Designing a nanobody against a Collinsella AbiEii/AbiGii family protein

The target is a Collinsella nucleotidyl transferase of the AbiEii/AbiGii toxin family.

Target sequence: MARSAVEGLQEFQQHMQEAAGSYALIGGTACDILLAEAGLSFRATHDFDVVIVAGDRLPQTAEAIWTLVRDGGYRCGWGEGKGSCFYRFTEPKRPGYPHMIELFAKCPDFLKGREGIDVAPIHVDENISSLSAILLDDAYYSLFLQGIRTVGGVSVLGTEYIVPFKAKAYLDLKARREAGENVDSRKVKKHKRDALRLAQLLGESEGVDLRGELKDDMLAFVKDCEVGDVNLKQIGVAGATMVQLLETMKATYGLIG

Starting nanobody, numbered sequentially: EVQLVESGGGLVQPGGSLRLSCAASGFSIGGGPIIGWVRRAPGKGEELVARIRPSSGTTSYADSVKGRFTISADISKNTAYLQMNSLRVEDTAVYYCAKIRVYRLLGNYTVEYWGQGTLVTVSS

Predicted structure:
């Protein structure tokens, strides 16, 4: 059985066992897990991006997270927005723990006030602010809830559900950069490349019928890919053409003209 | 809890027939997933011999079994079947029912959930 080589995954899994289904990985580590399941490699990634599910199991999830953070000896940072919060856990003192954990919660008080942990304000960069805005959108949050899946004992956002998130992040950051914001073009391109790498995993299992803004955003992403100049082999997409990837996306998401 | 329970394996002579059953629980086989039969024999890798998407009725078979094996499903019983005819010694294996993901662009698959397996022995 193929396994992700991401450092800290085993410790994360062990600590998060009782919170299964109440969170999902959504970033590069989720991509690596999903690609490894299919026998493919991914780019080097160190960050765990975790989205917390609001609901009755919040206390159990919070306890699992605090135990992980205490055991790892992390430095803790915090940022608050309207209706959401982030935590960033860095510099673990113990080997074998995730290098960085970025935690997104659609509630402002998720981990606030836990004793024994000093929490400092953090600077929220453009990538984090874009992801946070996407997750505050009701349509995208509903899509997130539909797509939580377990792989190797870890909750991840499934392929069919991550692709729309990566596409939206790409479109949002691209538009912000074109409007003059100081956005790193490598981060923008990374989201598009990740979406295309994940598109290899779309198939006959299930489709996700996107509607409204979700559909509009995926159509915009497909159009962007049709006119773009991405070298698929350089990003690790072998054996498929852009036409094949885009046809698969259209079928998966119900994108009809 | 997802469960896949196989039955119908056993000893059969070459040229004989067996029918395997896979009773699913914890999900509806008619809800979109693909059900497959995967076999393993000593010294050989695993082989996806047949798959079905019960919601559409779409099926696929490995070349090694085409014309001899038939996969089917009864959504009302939440059960998939593998009818194995004209059995050969080389069909001897442990047969697993599986809920699978098919990666069309990669030409492979992965198993999301395995059954326990049922032994089929084809021998004089």
């Amino acid at each position: 059985m193929a396994r992700s080589a991401v450092e800290g995954l085993q410790e994360f899994q062990q600590h998060m066992q009782e919170a299964a289904g109440s969170y999902a990985l959504i970033g590069g580590t989720a991509c690596d897990i999903l690609l490894a399941e299919a026998g493919l490699s991914f780019r080097a990634t160190h960050d765990f991006d975790v989205v917390i599910v609001a609901g009755d199991r919040l206390p159990q999830t919070a306890e699992a997270i605090w135990t992980l953070v205490r055991d790892g000896g992390y430095r803790c940072g915090w940022g608050e927005g309207k209706g959401s919060c982030f935590y960033r856990f860095t510099e673990p003192k113990r080997p074998g723990y995730p290098h960085m954990i970025e935690l997104f919660a659609k509630c402002p008080d998720f981990l606030k006030g836990r004793e024994g942990i000093d929490v400092a304000p953090i600077h929220v960069d453009e990538n984090i602010s874009s992801l946070s805005a996407i997750l505050l959108d009701d349509a995208y949050y509903s899509l997130f809830l539909q797509g939580i899946r377990t792989v190797g004992g870890v909750s991840v956002l499934g392929t069919e559900y991550i692709v729309p998130f990566k596409a939206k992040a790409y479109l949002d950051l691209k538009a912000r950069r074109e409007a003059g914001e100081n956005v790193d073009s490598r981060k923008v391109k990374k989201h598009k490349r990740d979406a295309l790498r994940l598109a290899q995993l779309l198939g006959e299992s299930e489709g996700v019928d996107l509607r409204g803004e979700l559909k509009d955003d995926m159509l915009a992403f497909v159009k962007d890919c049709e006119v773009g100049d991405v070298n698929l082999k350089q990003i690790g997409v072998a054996g498929a053409t852009m036409v094949q990837l885009l046809e698969t996306m259209k079928a998966t998401y119900g994108l009809i003209g | 809890e997802v469960q896949l329970v196989e039955s119908g394996g056993g000893l059969v002579q070459p040229g004989g027939s067996l029918r395997l059953s896979c009773a699913a629980s914890g999900f509806s086989i008619g809800g979109g997933p693909i059900i497959g039969w995967v076999r393993r024999a000593p010294g050989k890798g695993e082989e996806l011999v047949a798959r079905i998407r019960p919601s559409s009725g779409t099926t696929s078979y490995a070349d090694s079994v085409k014309g001899r094996f038939t996969i089917s499903a009864d959504i009302s019983k939440n059960t998939a079947y593998l009818q194995m005819n004209s059995l050969r010694v080389e069909d001897t294996a442990v047969y697993y029912c599986a809920k699978i993901r098919v990666y069309r662009l990669l030409g492979n698959y992965t198993v999301e959930y395995w059954g326990q397996g049922t032994l089929v022995t084809v021998s004089s």

All structures and effects on binding described here are computed predictions, not measurements.

The first variant is V102N+Y103R+R104K, in the binder's CDR3. Val102 grazes target Glu204, Tyr103 rests against target Ala38 and Leu201, and Arg104 hydrogen-bonds to target Thr248. The predicted effect is a large impairment, so the starting design remains the current lead. No reliable pose emerges, and the changes cannot be judged separately.

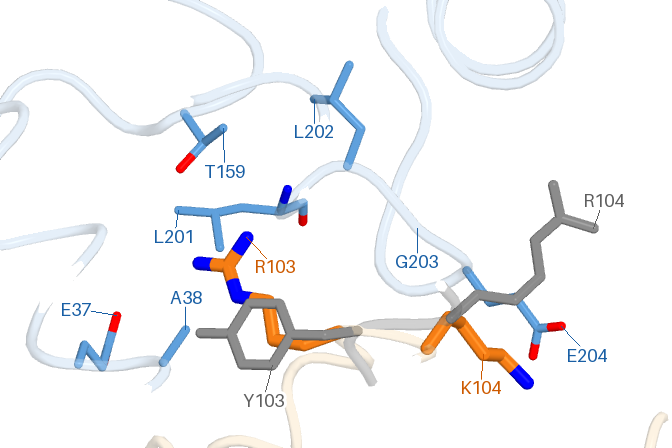
R104K and Y103R laid onto the earlier pose near target Ala38, Leu201 and Glu204, with old side chains gray, new ones orange and target residues blue. In every panel, a dashed line is a polar contact in that particular model; the discussion ignores those that don't recur across predictions.

I34Y replaces a CDR1 isoleucine that only brushes target Glu204. Were the binder to take on this change, binding would be expected to improve, and it becomes the current lead. Tyr34 hydrogen-bonds to target Glu204 and lies against Ser205. The binder's Val102 and Arg104 also pair backbones with target Glu204 and Leu202, respectively, although its Arg51 and Arg53 lose bonds to that glutamate. The longer, polar side chain probably helps seat this target loop.

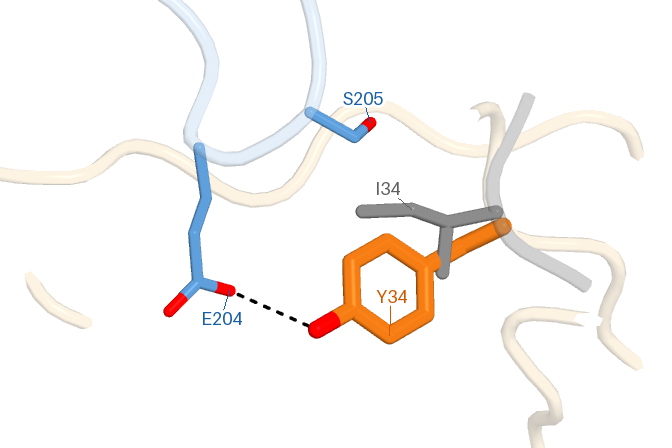
I34Y beside target Glu204 and Ser205.

G32N+R53N alters two contacts with target Ser205: a backbone hydrogen bond from Gly32 and packing by Arg53 of CDR2. In this binder, the pair leaves predicted binding about the same and is not kept. Both contacts fade, suggesting that neither is essential.

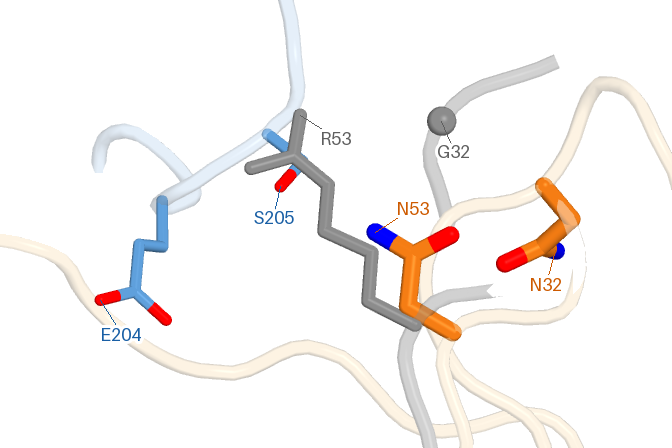
G32N and R53N near target Glu204 and Ser205.

R101Y replaces a CDR3 arginine that forms a salt bridge with target Glu160 and bonds to the target's Leu201 backbone, but sits near like-charged target Arg149. The variant is predicted to perform on par with the current lead and is set aside. Tyr101 hydrogen-bonds to target Glu160 and the backbone of Leu201 and Gly203, plausibly offsetting the lost salt bridge.

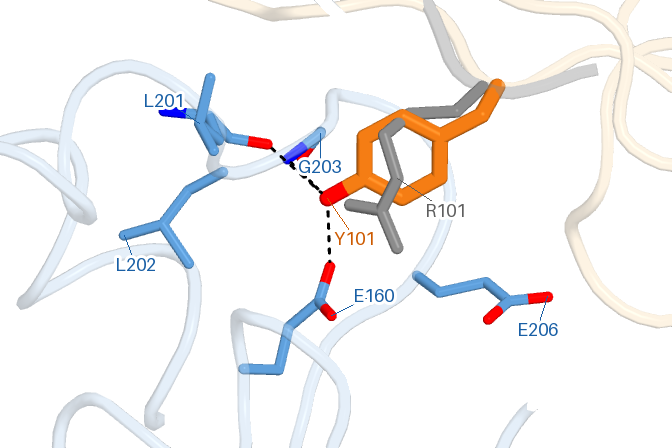
R101Y among target Glu160, Leu201 and Gly203.

In P33V+L105N, the CDR1 proline skims target Ser205, while the CDR3 leucine packs against Gln244 and Leu245 of a target helix. Computed affinity comes out far behind that of the current lead. There is no dependable pose; losing the leucine's hydrophobic contact could be responsible, as could losing the proline's rigidity.

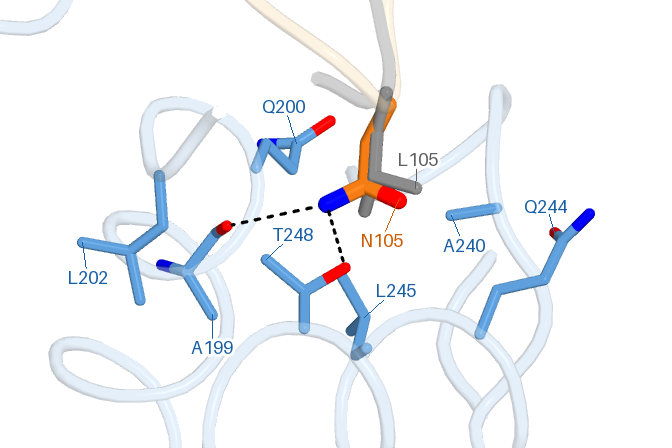
L105N near target Gln244 and Leu245.

R101F+V111P removes the arginine's bonds to target Glu160 and Leu201, along with a CDR3 valine that scarcely reaches target Glu37. According to the prediction, it binds worse than the current lead. Phe101 lies against target Gly203 and Glu206, and Pro111 makes no stable contact. Unlike tyrosine, phenylalanine has no hydroxyl to replace the polar bonds, though proline may also distort the loop.

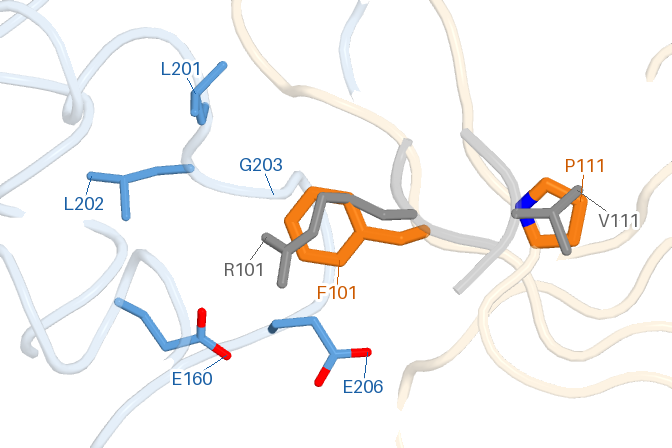
R101F and V111P, with target Glu160, Gly203 and Glu206.

R101V+R104S+E112Y changes three charged CDR3 residues. Arg101 pairs with target Glu160, Arg104 bonds to the backbone of target Leu202 and Glu204, and Glu112 leans on target Arg149. The modelled result is a severe impairment. With no trustworthy pose, the cause remains unresolved.

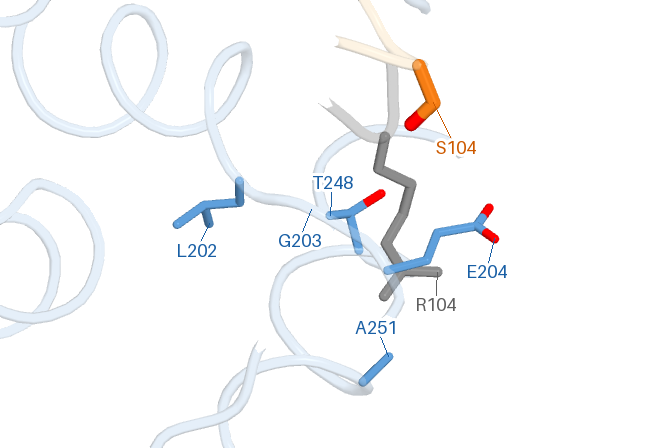
R104S near target Leu202, Glu204 and Thr248.

G32M+L105P replaces the glycine bonded to target Ser205 and the leucine resting on target Gln244 and Leu245. Adopting both would bring a large predicted loss of binding. The binder finds no convincing placement. This second setback involving Leu105 suggests that its packing matters, though neither variant isolates it.

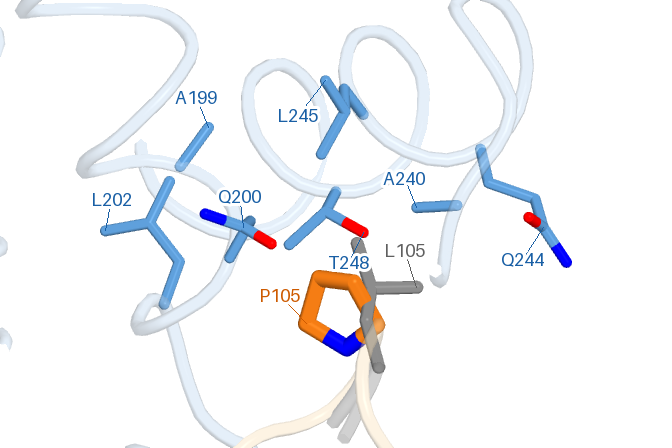
L105P near target Gln244 and Leu245.

In P33N+V102H, the proline lightly touches target Ser205, and the valine packs and pairs backbones with target Glu204. Together the changes reduce predicted binding. Asn33 has no lasting contact, His102 only grazes the target loop, and the binder's Arg104 loses its backbone bonds there. Its Tyr103 gains a hydrogen bond to target Glu37, but the bulkier histidine may push CDR3 out of register.

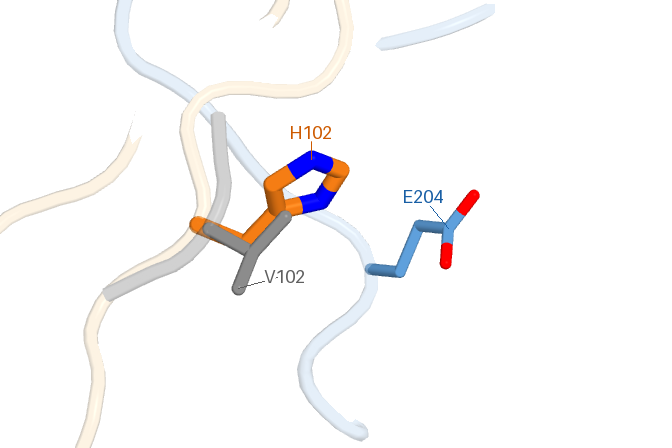
V102H beside target Glu204.

Y103N removes the ring lying against target Ala38 and Leu201. The variant is predicted to perform far worse than the current lead. No reliable pose remains, probably because a small polar amide cannot cover this hydrophobic patch.

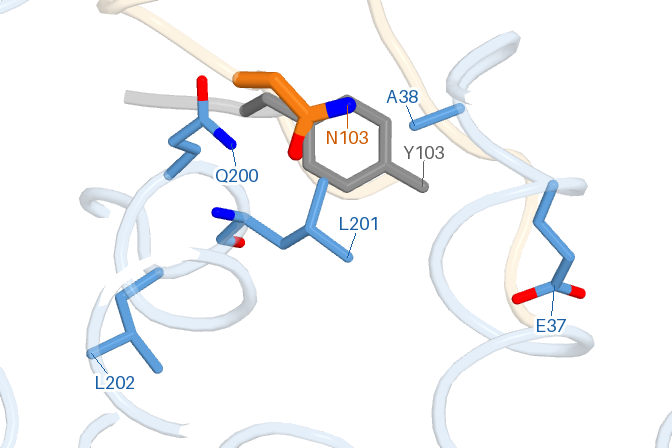
Y103N near target Ala38 and Leu201.

G32N alone adds a side chain where the binder's backbone bonds to target Ser205. Its computed affinity comes out about even with that of the current lead, which still carries only I34Y. The backbone bond persists, and the amide appears to add nothing.

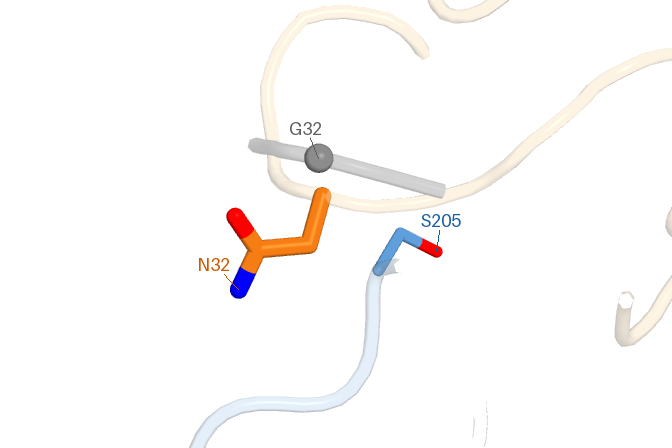
G32N beside target Ser205.

R101Y+T110R changes the arginine paired with target Glu160 and a CDR3 threonine resting on target Glu37. The prediction has it binding better, and it becomes the current lead. Tyr101 again bonds to target Glu160, Leu201 and Gly203, while Arg110 forms a salt bridge with target Glu37 despite the nearby target Arg149. Since R101Y alone is neutral, the new bridge probably supplies the gain, perhaps with the tyrosine's help.

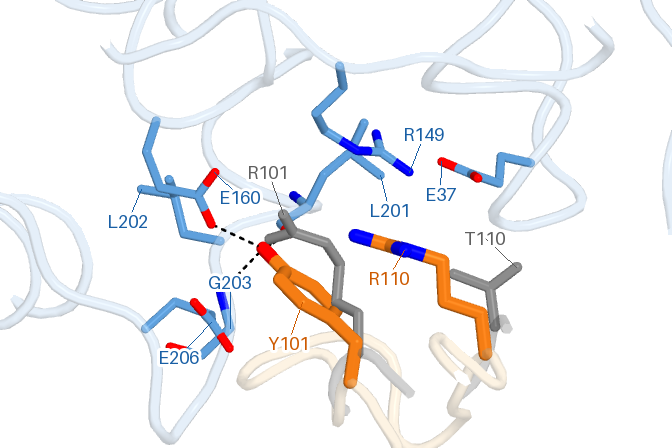
R101Y and T110R among target Glu37, Arg149 and Glu160.

R53N+Y103V+L106Q alters three packing contacts: Arg53 with target Ser205, Tyr103 with target Ala38 and Leu201, and Leu106 with target Leu40 and Gln200. The expected effect is an impairment. The binder shifts to a different pose, where Asn53 has no steady partner and Val103 and Gln106 make only glancing contact. Given Y103N, the missing ring is the likeliest cause.

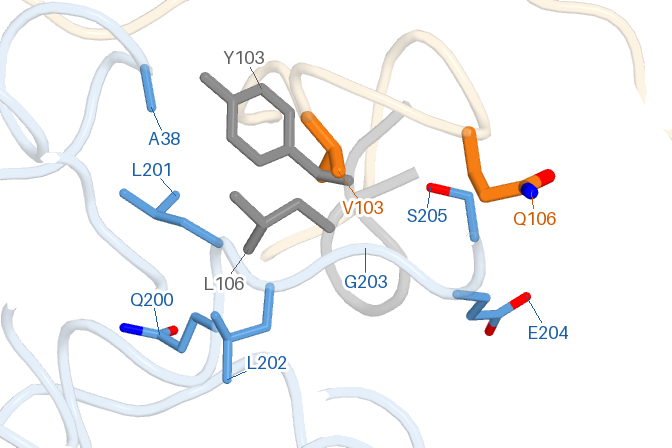
Y103V and L106Q, with target Ala38, Leu201 and Glu204.

R53K+Y101T+R104Y replaces Arg53 on target Ser205, Tyr101 with its bonds around target Glu160, and Arg104, which spans target Leu202, Glu204 and Thr248. Were the binder to take these on, predicted binding would fall sharply. Lys53 bonds to the backbone of target Ser205, but Thr101 merely rests on target Glu204, Tyr104 hardly reaches the target, and the binder's Val102 loses its backbone pairing. CDR3 appears to lose its grip on the loop.

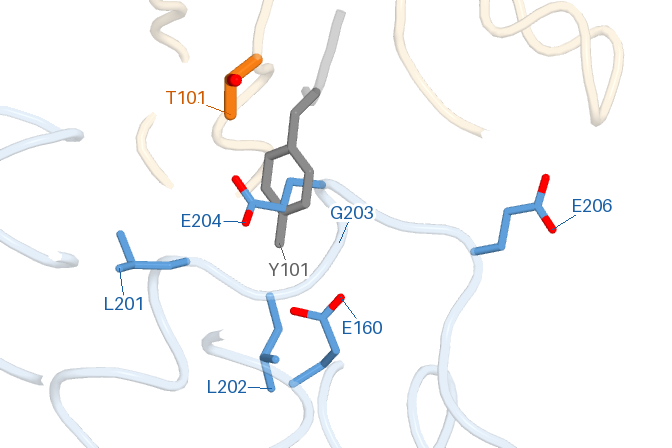
Y101T near target Glu160, Gly203 and Glu204.

R53Q+L106S shortens the arginine on target Ser205 and the leucine on target Leu40 and Gln200. In this binder, the pair does not appreciably alter modelled binding and is not kept. Gln53 makes only faint contact and Ser106 none that lasts, while the binder's Arg104 gains a bond to the backbone of target Glu206. Both original side chains seem dispensable.

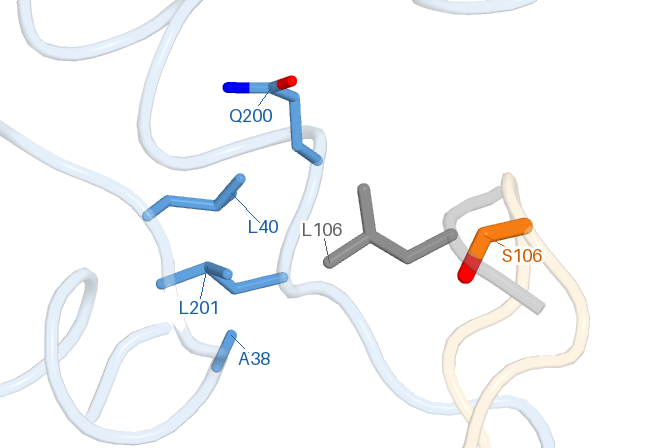
L106S near target Leu40 and Gln200.

G32N+P33I+R53N centres on target Ser205, which Gly32 and Pro33 graze in the current lead and Arg53 packs against. Predicted affinity comes out ahead, making this the current lead. Asn32 lies against target Ser205 and pairs backbones with target Glu206, Ile33 packs against that glutamate, and Asn53 makes little contact. Because G32N+R53N is neutral in an earlier lead, Ile33 may help position CDR1, but no variant isolates it.

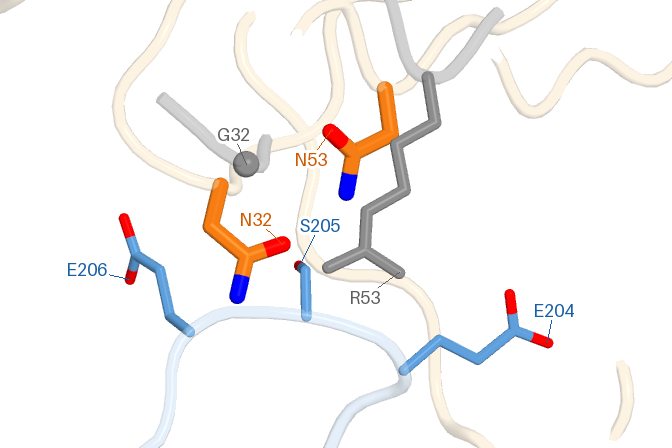
G32N and R53N beside target Ser205 and Glu206.

Y101F+L106Y+R110W changes the tyrosine bonded to target Glu160, the leucine on target Leu40 and the arginine paired with target Glu37. According to the prediction, it binds far worse than the current lead. Tyr106 gains a hydrogen bond to target Gln200, but Phe101 and Trp110 only pack, against target Gly203 and Ala38 respectively. The binder's Asn32, Ile33 and Lys99 also lose contacts with target Glu206. Aromatic bulk is apparently a poor substitute for the lost polar bonds.

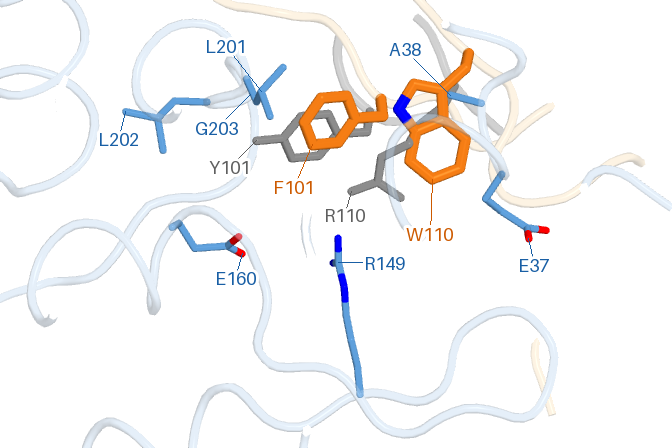
Y101F and R110W among target Glu37, Ala38, Glu160 and Gly203.

The best design overall is G32N+P33I+I34Y+R53N+R101Y+T110R, which has a confidently modelled interface and is predicted to bind far better than the start.

Final sequence: EVQLVESGGGLVQPGGSLRLSCAASGFSIGGNIYIGWVRRAPGKGEELVARINPSSGTTSYADSVKGRFTISADISKNTAYLQMNSLRVEDTAVYYCAKIYVYRLLGNYRVEYWGQGTLVTVSS

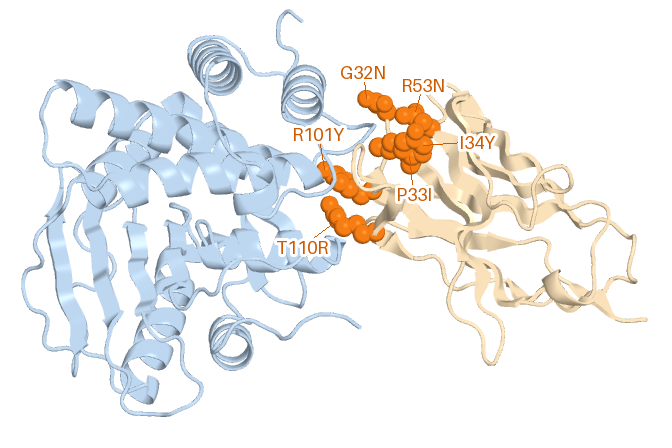
The final complex, with the target pale blue, the binder pale orange and side chains that differ from the start as orange spheres.

The predictions favor a binder that follows the target's Leu202 to Glu206 loop, pairing backbones through binder positions 32, 102 and 104. Around this, the target's acidic side chains suit hydrogen-bond donors and positive charges: the binder's Tyr34 and Arg51 meet target Glu204, its Tyr101 meets Glu160, its Lys99 meets Glu206, and its Arg110 meets Glu37. Arginine also serves at binder position 101. Hydrophobic packing calls for the binder's Tyr103 ring against target Ala38 and Leu201, and probably for its Leu105 against target Leu245.

Binder positions 53 and 106 tolerate smaller polar residues. The predictions argue against shrinking Tyr103 and, less certainly because the changes come in combination, against replacing the binder's Val102, Arg104 or Leu105, or giving position 101 a short or purely nonpolar side chain.